The target is the ribonuclease P protein component from Actinomycetes.

Target sequence, whose residues carry no prefix: MLPRAHRMVDPADFRTTSRQGARAGTPLVVVHCRTDEDPHGCLVGFVVPKREIKRATGRNRVKRQLRHLMRERLAHIPSGTHIVIRANAAALESSYEELGNQLDNALGRALRKCRTRRSTSLPQQADNGARQ

Starting antibody Fv, with heavy (H:) and light (L:) chains each numbered sequentially: VH: QVQLQQSGAELARPGASVKLSCKASGYTYRWNIDQWLKQRPGQGLEWIGAIYTFYDDVKFTQKFKDKATLTADKSSTTAYMQLSSLASEDSAVYYCARLEGPRGKPEYWGQGTTLTVSS VL: QAVVTQESALTTSPGETVTLTCRSSTGAVTTDHSVNWVQEKPDHLFTGLIGGTSYRQPGVPARFSGSLIGDKAALIITGAQTEDEAIYFCALQYRNIGVFGGGTKLTVL

Computed backbone of the complex, before any changes:
Amino acid sequence: MLPRAHRMVDPADFRTTSRQGARAGTPLVVVHCRTDEDPHGCLVGFVVPKREIKRATGRNRVKRQLRHLMRERLAHIPSGTHIVIRANAAALESSYEELGNQLDNALGRALRKCRTRRSTSLPQQADNGARQ
Amino acid sequence: QVQLQQSGAELARPGASVKLSCKASGYTYRWNIDQWLKQRPGQGLEWIGAIYTFYDDVKFTQKFKDKATLTADKSSTTAYMQLSSLASEDSAVYYCARLEGPRGKPEYWGQGTTLTVSS
Amino acid sequence: QAVVTQESALTTSPGETVTLTCRSSTGAVTTDHSVNWVQEKPDHLFTGLIGGTSYRQPGVPARFSGSLIGDKAALIITGAQTEDEAIYFCALQYRNIGVFGGGTKLTVL
């Protein structure tokens, strides 16, 4: 289970992250992410749509796999980041290793896009909580 | 087989700058976190900062944010740390450590670079 | 900022199990922290032992394990050997910033 401090619980946050965030996808998962100036740790939400995976047992299994994968990655995600991970139908039949590989691919690309959208003040290049 | 090779010992005067390097052999360019650490004689390790090469992000301990600059050259798989406004307290052995993948494994260490700042 | 505290020294004997601990001044060490354990042997030889709190790095002997025990992180050496005599550092990463402890000198007699 994700620690409470990292759980996205606000429905508005899910909508904002999905609609306005940077997006990157693979056959198994789609990652949406956005950043803010809040010095919190990252917030992670999961979406396993019924239209993609019809049976509740399948949706619960995929969601549980994604939660476990993200728990191992939390320490290496920039603070102030909001992440929504959406499962595609193919995730149901994927191995845990393949799901993790595709999650890492989508996550890295989405994070890269998030970071480049942040640069509105010149001459600032890369920035985070430790650097001004 | 990734091996981290750090640049050679440096001798510098107070007020100068120095640029240290850490090159991976065996080429493993991917999701990397290249960390830099400081060890003064008879003391423990200090974490300076890290560069997240996959999404081009840099983090520093507050103490070092105005002292160190971290960069990376992905084509040569080399990480760099520039230290500015050198003072005697900057004399130390500096290490790079690379964490691979989003889970930070494997972890590799360089052999260290000795910096001596003397007048 | 956070202060990470380790035992300054511990003594054990070959074959015994020894536990090194790592405490944070800011509160409990949890899965929000990525705890790393690093071994320093003579001539400044550093080896990463444990990452992500419990992940044993490739090539590290199985007698080394990492976990959370209560509010602390722990490095457990099950059946210590004479070559395990070294200085052991823990590092806590929180919100992408790392902090090292002062190190524990382990003596194996």
């Amino acid at each position: 289970m994700l620690p409470r401090a990292h759980r996205m619980v606000d429905p508005a946050d899910f909508r904002t992250t999905s609609r306005q965030g940077a997006r990157a996808g693979t056959p198994l998962v789609v990652v949406h992410c956005r950043t803010d100036e809040d010095p919190h740790g990252c917030l992670v939400g999961f979406v396993v749509p019924k239209r993609e995976i019809k049976r509740a047992t399948g949706r619960n299994r995929v969601k549980r796999q994604l939660r476990h994968l993200m728990r191992e990655r939390l320490a290496h995600i920039p603070s102030g980041t909001h992440i929504v991970i959406r499962a595609n139908a193919a995730a149901l039949e994927s191995s845990y290793e393949e799901l993790g590989n595709q999650l890492d691919n989508a996550l890295g690309r989405a994070l890269r896009k998030c970071r480049t959208r942040r640069s509105t003040s010149l001459p600032q290049q890369a920035d985070n909580g430790a650097r001004q | 087989q990734v091996q981290l090779q750090q640049s050679g010992a440096e001798l510098a005067r107070p007020g100068a700058s120095v640029k240290l390097s850490c090159k991976a052999s065996g080429y493993t360019y991917r999701w990397n976190i290249d960390q830099w650490l400081k060890q003064r004689p008879g003391q423990g390790l200090e974490w300076i900062g890290a560069i997240y090469t996959f999404y081009d992000d840099v983090k520093f301990t507050q103490k070092f944010k105005d002292k160190a600059t971290l960069t990376a050259d992905k084509s040569s798989t080399t990480a760099y740390m520039q230290l500015s406004s050198l003072a005697s307290e900057d004399s130390a052995v500096y290490y790079c450590a690379r964490l691979e993948g989003p889970r930070g494994k494997p972890e590799y260490w360089g052999q260290g670079t000795t910096l001596t700042v003397s007048s | 900022q956070a202060v990470v505290t380790q035992e300054s020294a511990l003594t054990t004997s070959p074959g015994e199990t020894v536990t090194l601990t790592c405490r944070s001044s800011t509160g409990a060490v949890t899965t929000d922290h990525s705890v790393n354990w690093v071994q320093e042997k003579p001539d400044h030889l550093f080896t990463g032992l444990i990452g992500g709190t419990s992940y044993r790095q490739p090539g590290v002997p199985a007698r080394f394990s990492g976990s959370l025990i209560g509010d602390k992180a722990a490095l457990i050496i099950t059946g210590a050997q004479t070559e395990d005599e070294a200085i052991y550092f823990c590092a806590l990463q929180y919100r992408n910033i790392g902090v090292f402890g002062g190190g524990t000198k382990l003596t194996v007699l």

Every structure and binding effect described here is a computed prediction, and none has been measured.

What does arginine in place of H:Tyr52 do?

Prediction: The edit is predicted to impair binding. In CDR-H2, the tyrosine rests against the target's His76. Arginine keeps that contact and adds a hydrogen bond to the His76 backbone, but the binder shifts. Other contacts form while CDR-H3 loses its packing against Arg73 and Asp104, so the rearrangement may cost more than it gains.

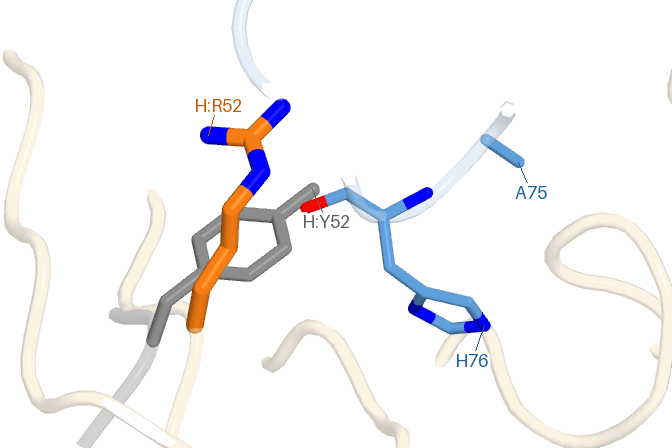
Arginine (orange) in place of H:Tyr52 (gray), beside target residues Ala75 and His76 (blue). Dashes in these pictures mark polar contacts in a single prediction; the text goes by what most predictions agree on, which may be fewer bonds.

How about tyrosine in place of L:Ser34, in CDR-L1?

Prediction: Predicted binding is essentially unchanged, and the starting design remains the current lead. Serine only grazes Ala75 and His76, whereas the larger ring settles against Ala75. As the pose shifts, H:Trp31 and H:Phe54 reach Asp104 and H:Pro102 leaves it, changes that seem to cancel.

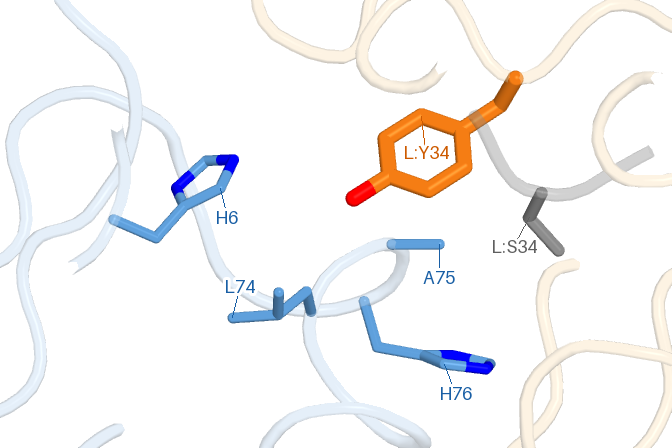
Tyrosine in place of L:Ser34, near Ala75 and His76.

What happens with tyrosine in place of H:Phe54?

Prediction: This variant comes out behind in the prediction. Either CDR-H2 ring lies against the helix at Gly108, and the tyrosine adds a backbone hydrogen bond to Arg112. CDR-H3, however, lets go of Arg73 and Asp104, which may outweigh that gain.

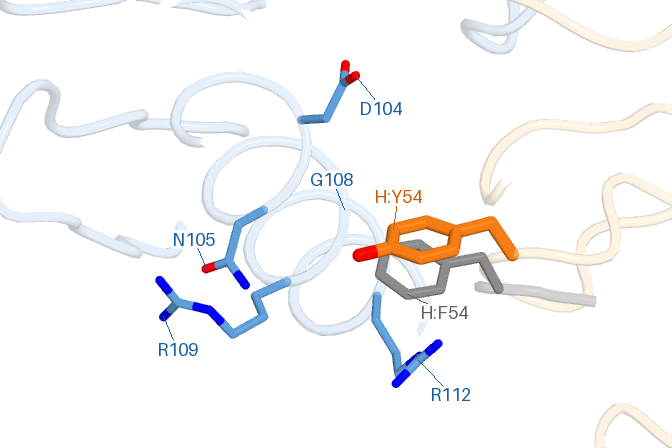
Tyrosine in place of H:Phe54, near Asp104, Gly108 and Arg112.

What if a variant combines tryptophan in place of H:Tyr55, methionine in place of H:Leu99, phenylalanine in place of L:Arg95 and leucine in place of L:Ile97?

Prediction: The combination is predicted to be severely damaging. H:Tyr55 had hydrogen-bonded to the His76 backbone and touched Pro78, Leu111 and Arg112, while L:Arg95 held Pro39 and Ser79. The other two positions had little or no contact. No reliable pose emerges, and no single edit can be blamed.

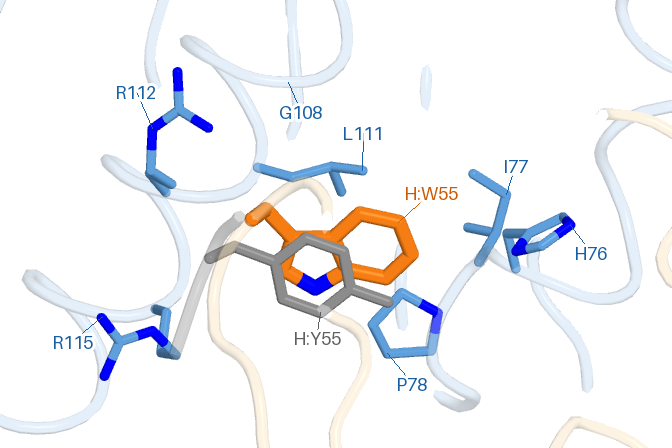
Tryptophan in place of H:Tyr55, near His76, Pro78, Leu111 and Arg112.

How does histidine in place of H:Tyr52 fare?

Prediction: Predicted binding is greatly reduced. The smaller, more polar ring may fail to reproduce tyrosine's packing against His76, though the variant's placement is too uncertain to tell.

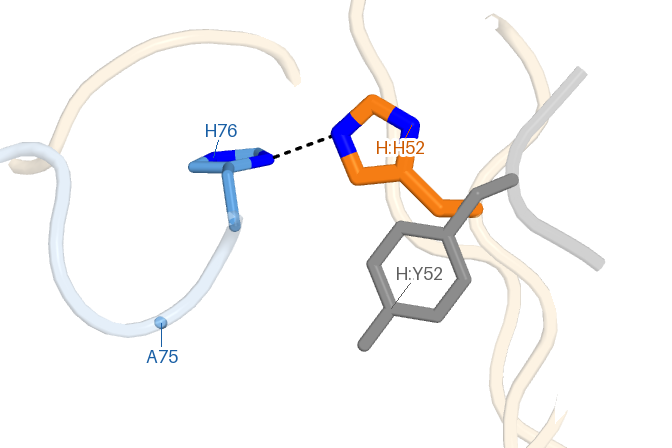
Histidine in place of H:Tyr52, beside Ala75 and His76.

What about tyrosine in place of H:Asp56 together with threonine in place of H:Asp57?

Prediction: The pair is predicted to be strongly deleterious. These CDR-H2 aspartates form salt bridges with Arg112 and Arg115, respectively. The variant has no dependable pose, plausibly because it removes negative charge facing a basic stretch of helix.

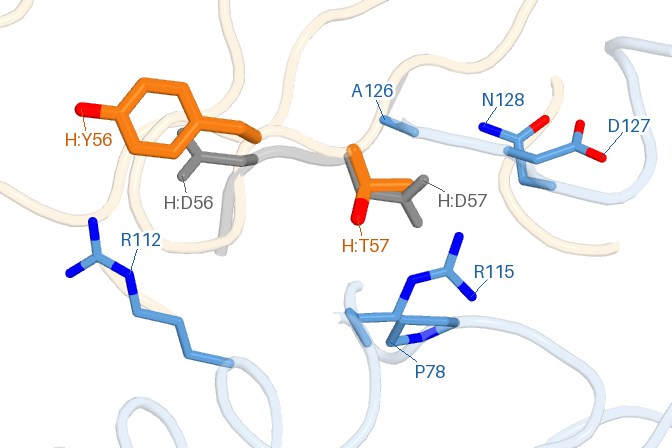
Tyrosine in place of H:Asp56 and threonine in place of H:Asp57, laid onto the current lead's pose near Arg112 and Arg115.

And threonine in place of H:Asp56, on its own?

Prediction: This edit is predicted to impair binding. A neutral threonine cannot keep the salt bridge to Arg112, which is a likely cause, although its own contacts remain unresolved.

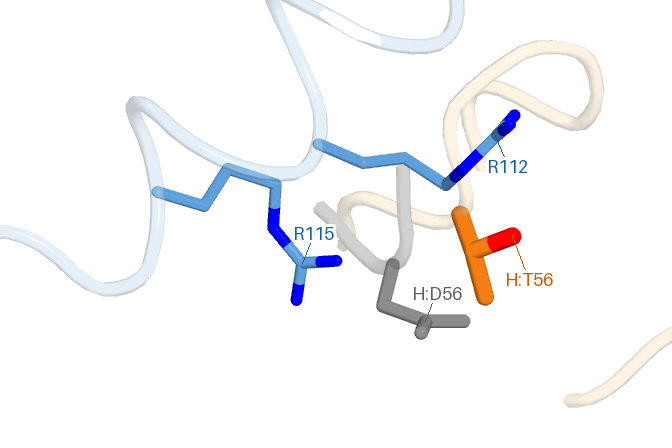
Threonine in place of H:Asp56, near Arg112 and Arg115.

What comes of glutamine in place of H:Val58 with serine in place of H:Pro102?

Prediction: Predicted binding is reduced, and the pose is uncertain. The CDR-H2 valine had no lasting target contact, while the proline sat against Arg73 and Asp104. Serine might give up that packing and loosen CDR-H3, but the two edits cannot be separated.

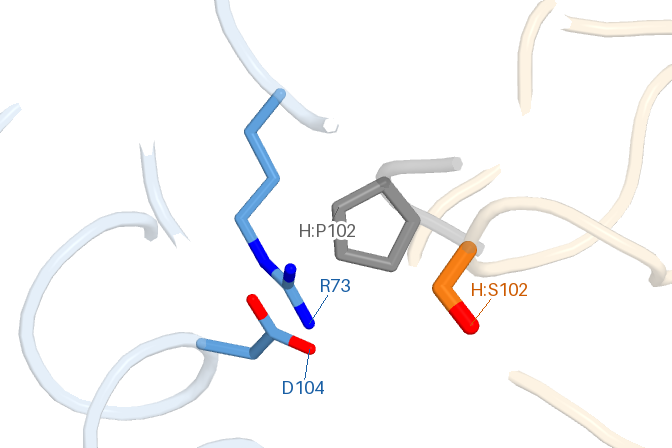
Serine in place of H:Pro102, laid onto the current lead's pose near Arg73 and Asp104.

How does tyrosine in place of H:Asp56 do alongside glutamine in place of H:Asp57?

Prediction: The variant falls far behind in the prediction and cannot be placed reliably. Both new side chains can form hydrogen bonds, but that is probably a poor substitute for the aspartates' charge pairing with Arg112 and Arg115.

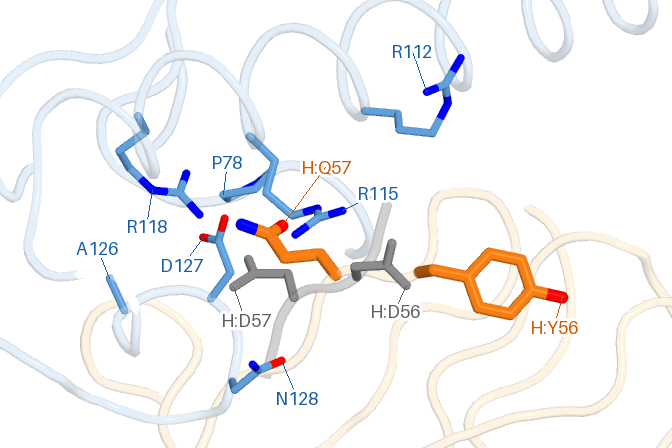
Tyrosine in place of H:Asp56 and glutamine in place of H:Asp57, near Arg112 and Arg115.

What is the effect of lysine in place of H:Asp57?

Prediction: It is predicted to be highly damaging. Where aspartate paired with Arg115, lysine would put one positive charge beside another. Repulsion is a reasonable inference, though there is no trustworthy pose to check it against.

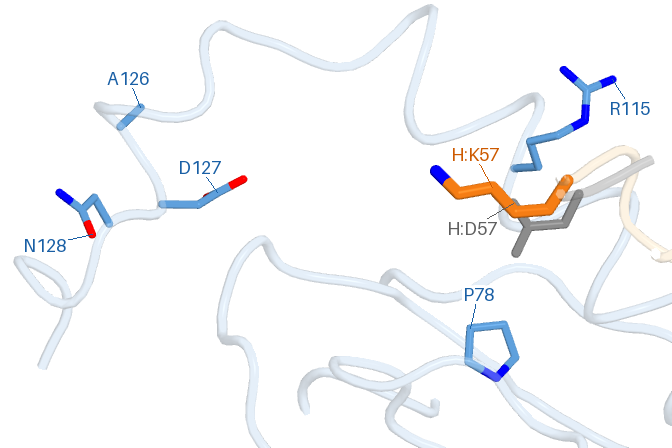
Lysine in place of H:Asp57, near Pro78 and Arg115.

What if tyrosine in place of H:Phe54 comes with threonine in place of L:Ile97?

Prediction: Together they are predicted to be deleterious. The phenylalanine lay against Gly108, and the CDR-L3 isoleucine had no consistent target contact. The new contacts are unclear, but the outcome resembles that of the tyrosine edit alone. The starting design is still the current lead.

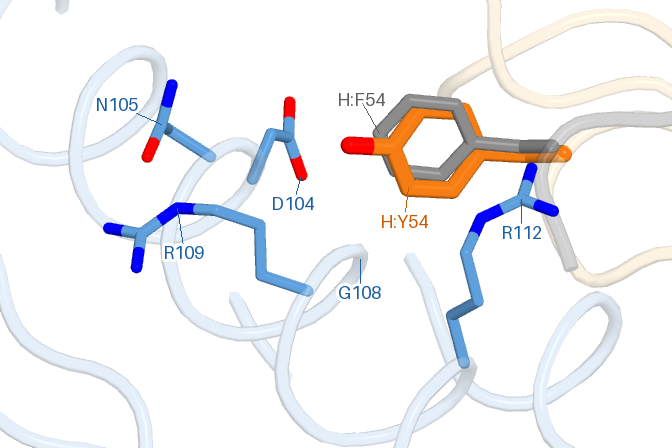
Tyrosine in place of H:Phe54, beside Gly108 and Arg112.

What happens with arginine in place of H:Tyr52, glutamate in place of L:Asp32, tyrosine in place of L:Ser34 and aspartate in place of L:Asn96?

Prediction: Predicted binding is greatly improved, and all four edits pass into the current lead. In CDR-L3, the asparagine had hydrogen-bonded to the backbones of Ala75, Ile77 and Ser79. Aspartate instead nestles against Pro78 and Ser79, hydrogen-bonding to both the backbone and side chain of the serine, which suits a carboxylate. H:Arg52 adds a bond to the His76 backbone, L:Glu32 keeps the bond to His6, and L:Tyr34 only brushes His6 and Ala75.

The pose also shifts, giving H:Arg30 a salt bridge with Asp104 while H:Ile33 leaves His76. Alone, the arginine edit was predicted to be deleterious and the tyrosine edit neutral, so the gain presumably needs at least one of the other edits or an interplay within the set.

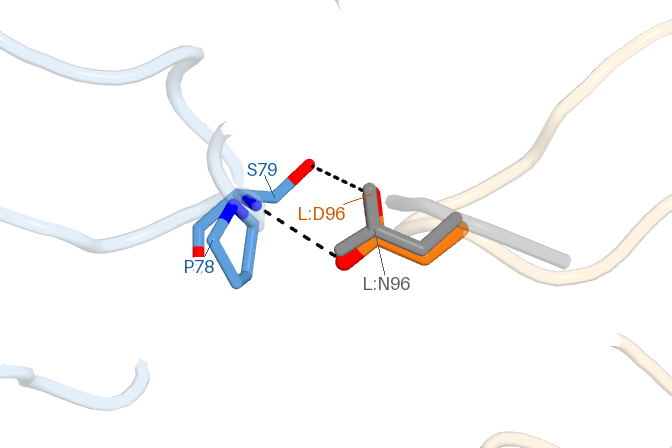
Aspartate in place of L:Asn96 near Pro78 and Ser79, with the old binder laid onto the new pose.

From this lead, what do arginine in place of H:Pro102 and tyrosine in place of L:Asp96 do?

Prediction: They are predicted to impair binding severely, leaving no convincing pose. In the current lead, the proline touches Glu72 and the aspartate bonds to Ser79. A bulky ring may disrupt those bonds, and arginine may reshape CDR-H3.

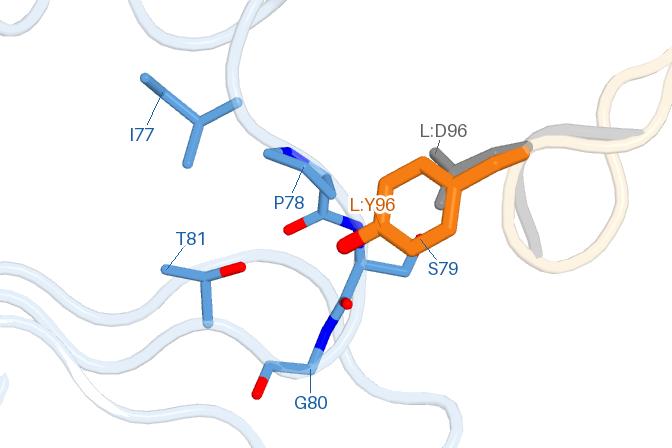
Tyrosine in place of L:Asp96, laid onto the current lead's pose near Pro78 and Ser79.

How about tyrosine in place of H:Trp31, serine in place of H:Arg52, tyrosine in place of H:Gly101 and tryptophan in place of L:Asp96?

Prediction: This set comes out far behind in the prediction. In CDR-H1, H:Trp31 had spread across Arg73, His76, Ile77, Asp104, Leu107 and Leu111. H:Arg52 and the H:Gly101 backbone bonded to His76, and L:Asp96 to Ser79. With all these sites altered and the pose unresolved, any of the edits could be responsible.

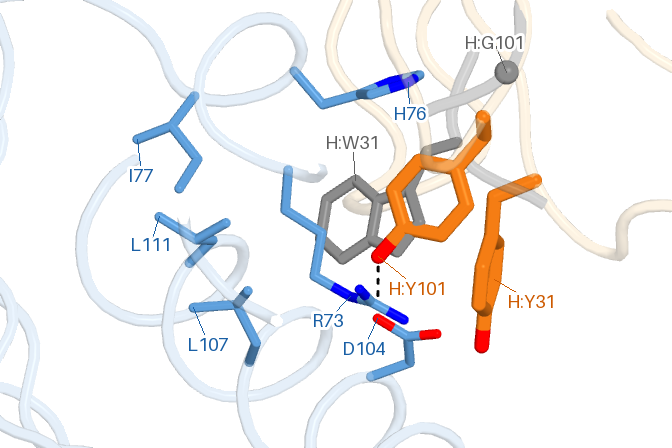
Tyrosines in place of H:Trp31 and H:Gly101, near His76, Asp104, Leu107 and Leu111.

What does phenylalanine in place of H:Asp57 do?

Prediction: Predicted binding is reduced. In the current lead, the aspartate rests against Arg115 without a salt bridge. Phenylalanine keeps that contact and reaches Pro78 as the pose shifts, so the contacts alone do not explain the loss.

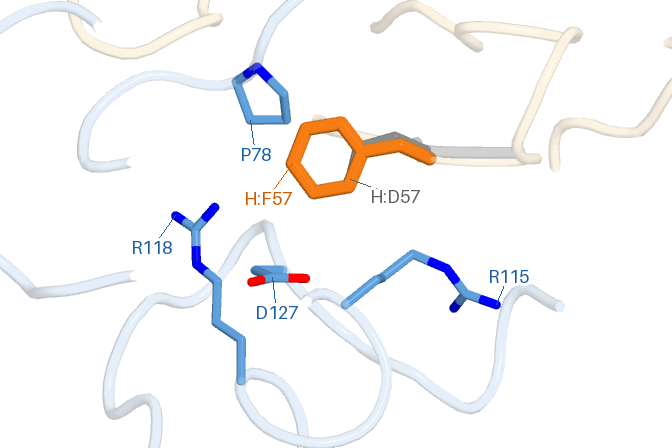
Phenylalanine in place of H:Asp57, near Pro78 and Arg115.

How does isoleucine in place of H:Tyr55 fare?

Prediction: The edit is predicted to be beneficial and joins the current lead. Isoleucine keeps the packing against Pro78 and Leu111 and the backbone hydrogen bond to Arg115, but gives up tyrosine's contacts with His76 and Arg112. H:Arg52 and H:Asp57 now touch Pro78 too, suggesting that a compact hydrophobic side chain lets CDR-H2 close around the proline.

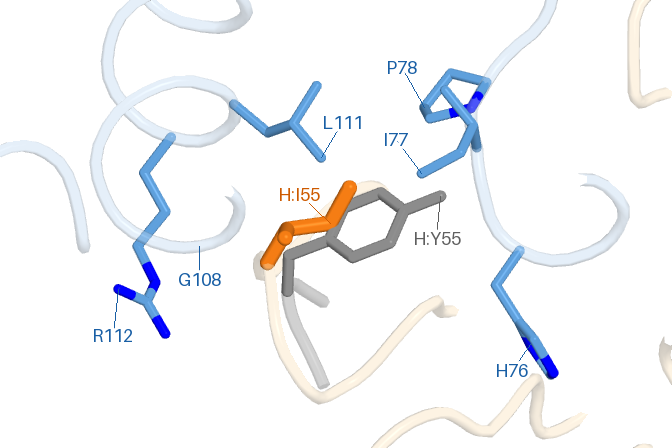
Isoleucine in place of H:Tyr55, near His76, Pro78 and Leu111.

What about phenylalanine in place of H:Pro106 with tyrosine in place of L:Arg95?

Prediction: The pair is predicted to be advantageous, and both edits are kept. The CDR-L3 arginine touched only Pro39, whereas tyrosine's broad ring meets loop residues Pro39, His40, Gly41 and Ser79. That wider packing may help. H:Phe106, like the proline before it, has no persistent target contact, but it could contribute through the shape of CDR-H3.

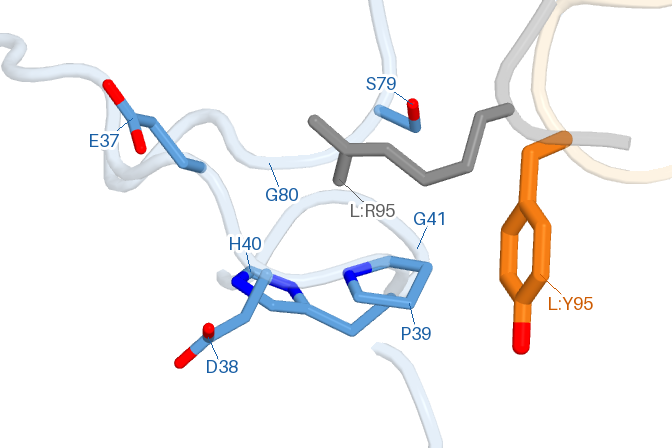
Tyrosine in place of L:Arg95, near Pro39, His40, Gly41 and Ser79.

This last variant is the best overall and is predicted to bind far better than the starting design. It carries H:Arg52, H:Ile55, H:Phe106, L:Glu32, L:Tyr34, L:Tyr95 and L:Asp96.

Final sequence: VH: QVQLQQSGAELARPGASVKLSCKASGYTYRWNIDQWLKQRPGQGLEWIGAIRTFIDDVKFTQKFKDKATLTADKSSTTAYMQLSSLASEDSAVYYCARLEGPRGKFEYWGQGTTLTVSS VL: QAVVTQESALTTSPGETVTLTCRSSTGAVTTEHYVNWVQEKPDHLFTGLIGGTSYRQPGVPARFSGSLIGDKAALIITGAQTEDEAIYFCALQYYDIGVFGGGTKLTVL

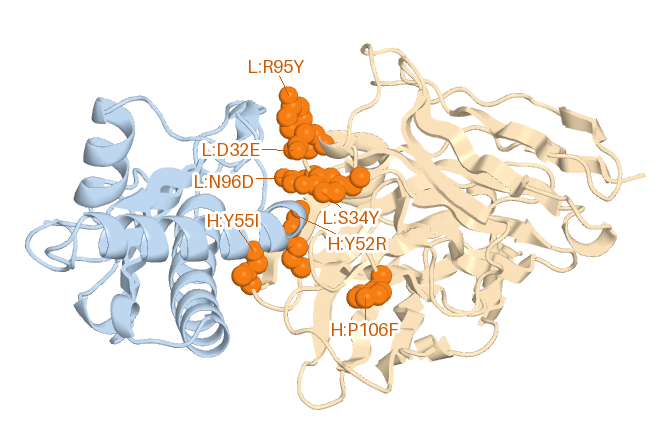
The whole final complex, with the target pale blue, the binder pale orange and side chains that differ from the start as orange spheres.

The predictions favor a binder that covers the target's His76, Pro78 and neighboring helix with hydrophobic side chains, edged by polar contacts. That means a large aromatic at H:Trp31 reaching Leu107 and Leu111, a plain phenyl ring at H:Phe54 over Gly108, and a compact aliphatic at H:Ile55 against Pro78 and Leu111. Around them, H:Arg30 pairs with Asp104, while H:Gly101 and H:Arg52 hydrogen-bond to His76, though arginine at H:52 is favored only in company with light-chain edits.

On the light chain, the favored design offers carboxylates to Ser79 and His6 through L:Asp96 and L:Glu32, and an aromatic ring to the Pro39 loop through L:Tyr95, although none of these was tried alone. The predictions also favor keeping H:Asp56 and H:Asp57 acidic near Arg112 and Arg115, even though their initial salt bridges are absent from the final model. They argue against lysine or phenylalanine at H:57, histidine at H:52 and tyrosine at H:54 and, less certainly because other edits came along, against bulky rings at L:96.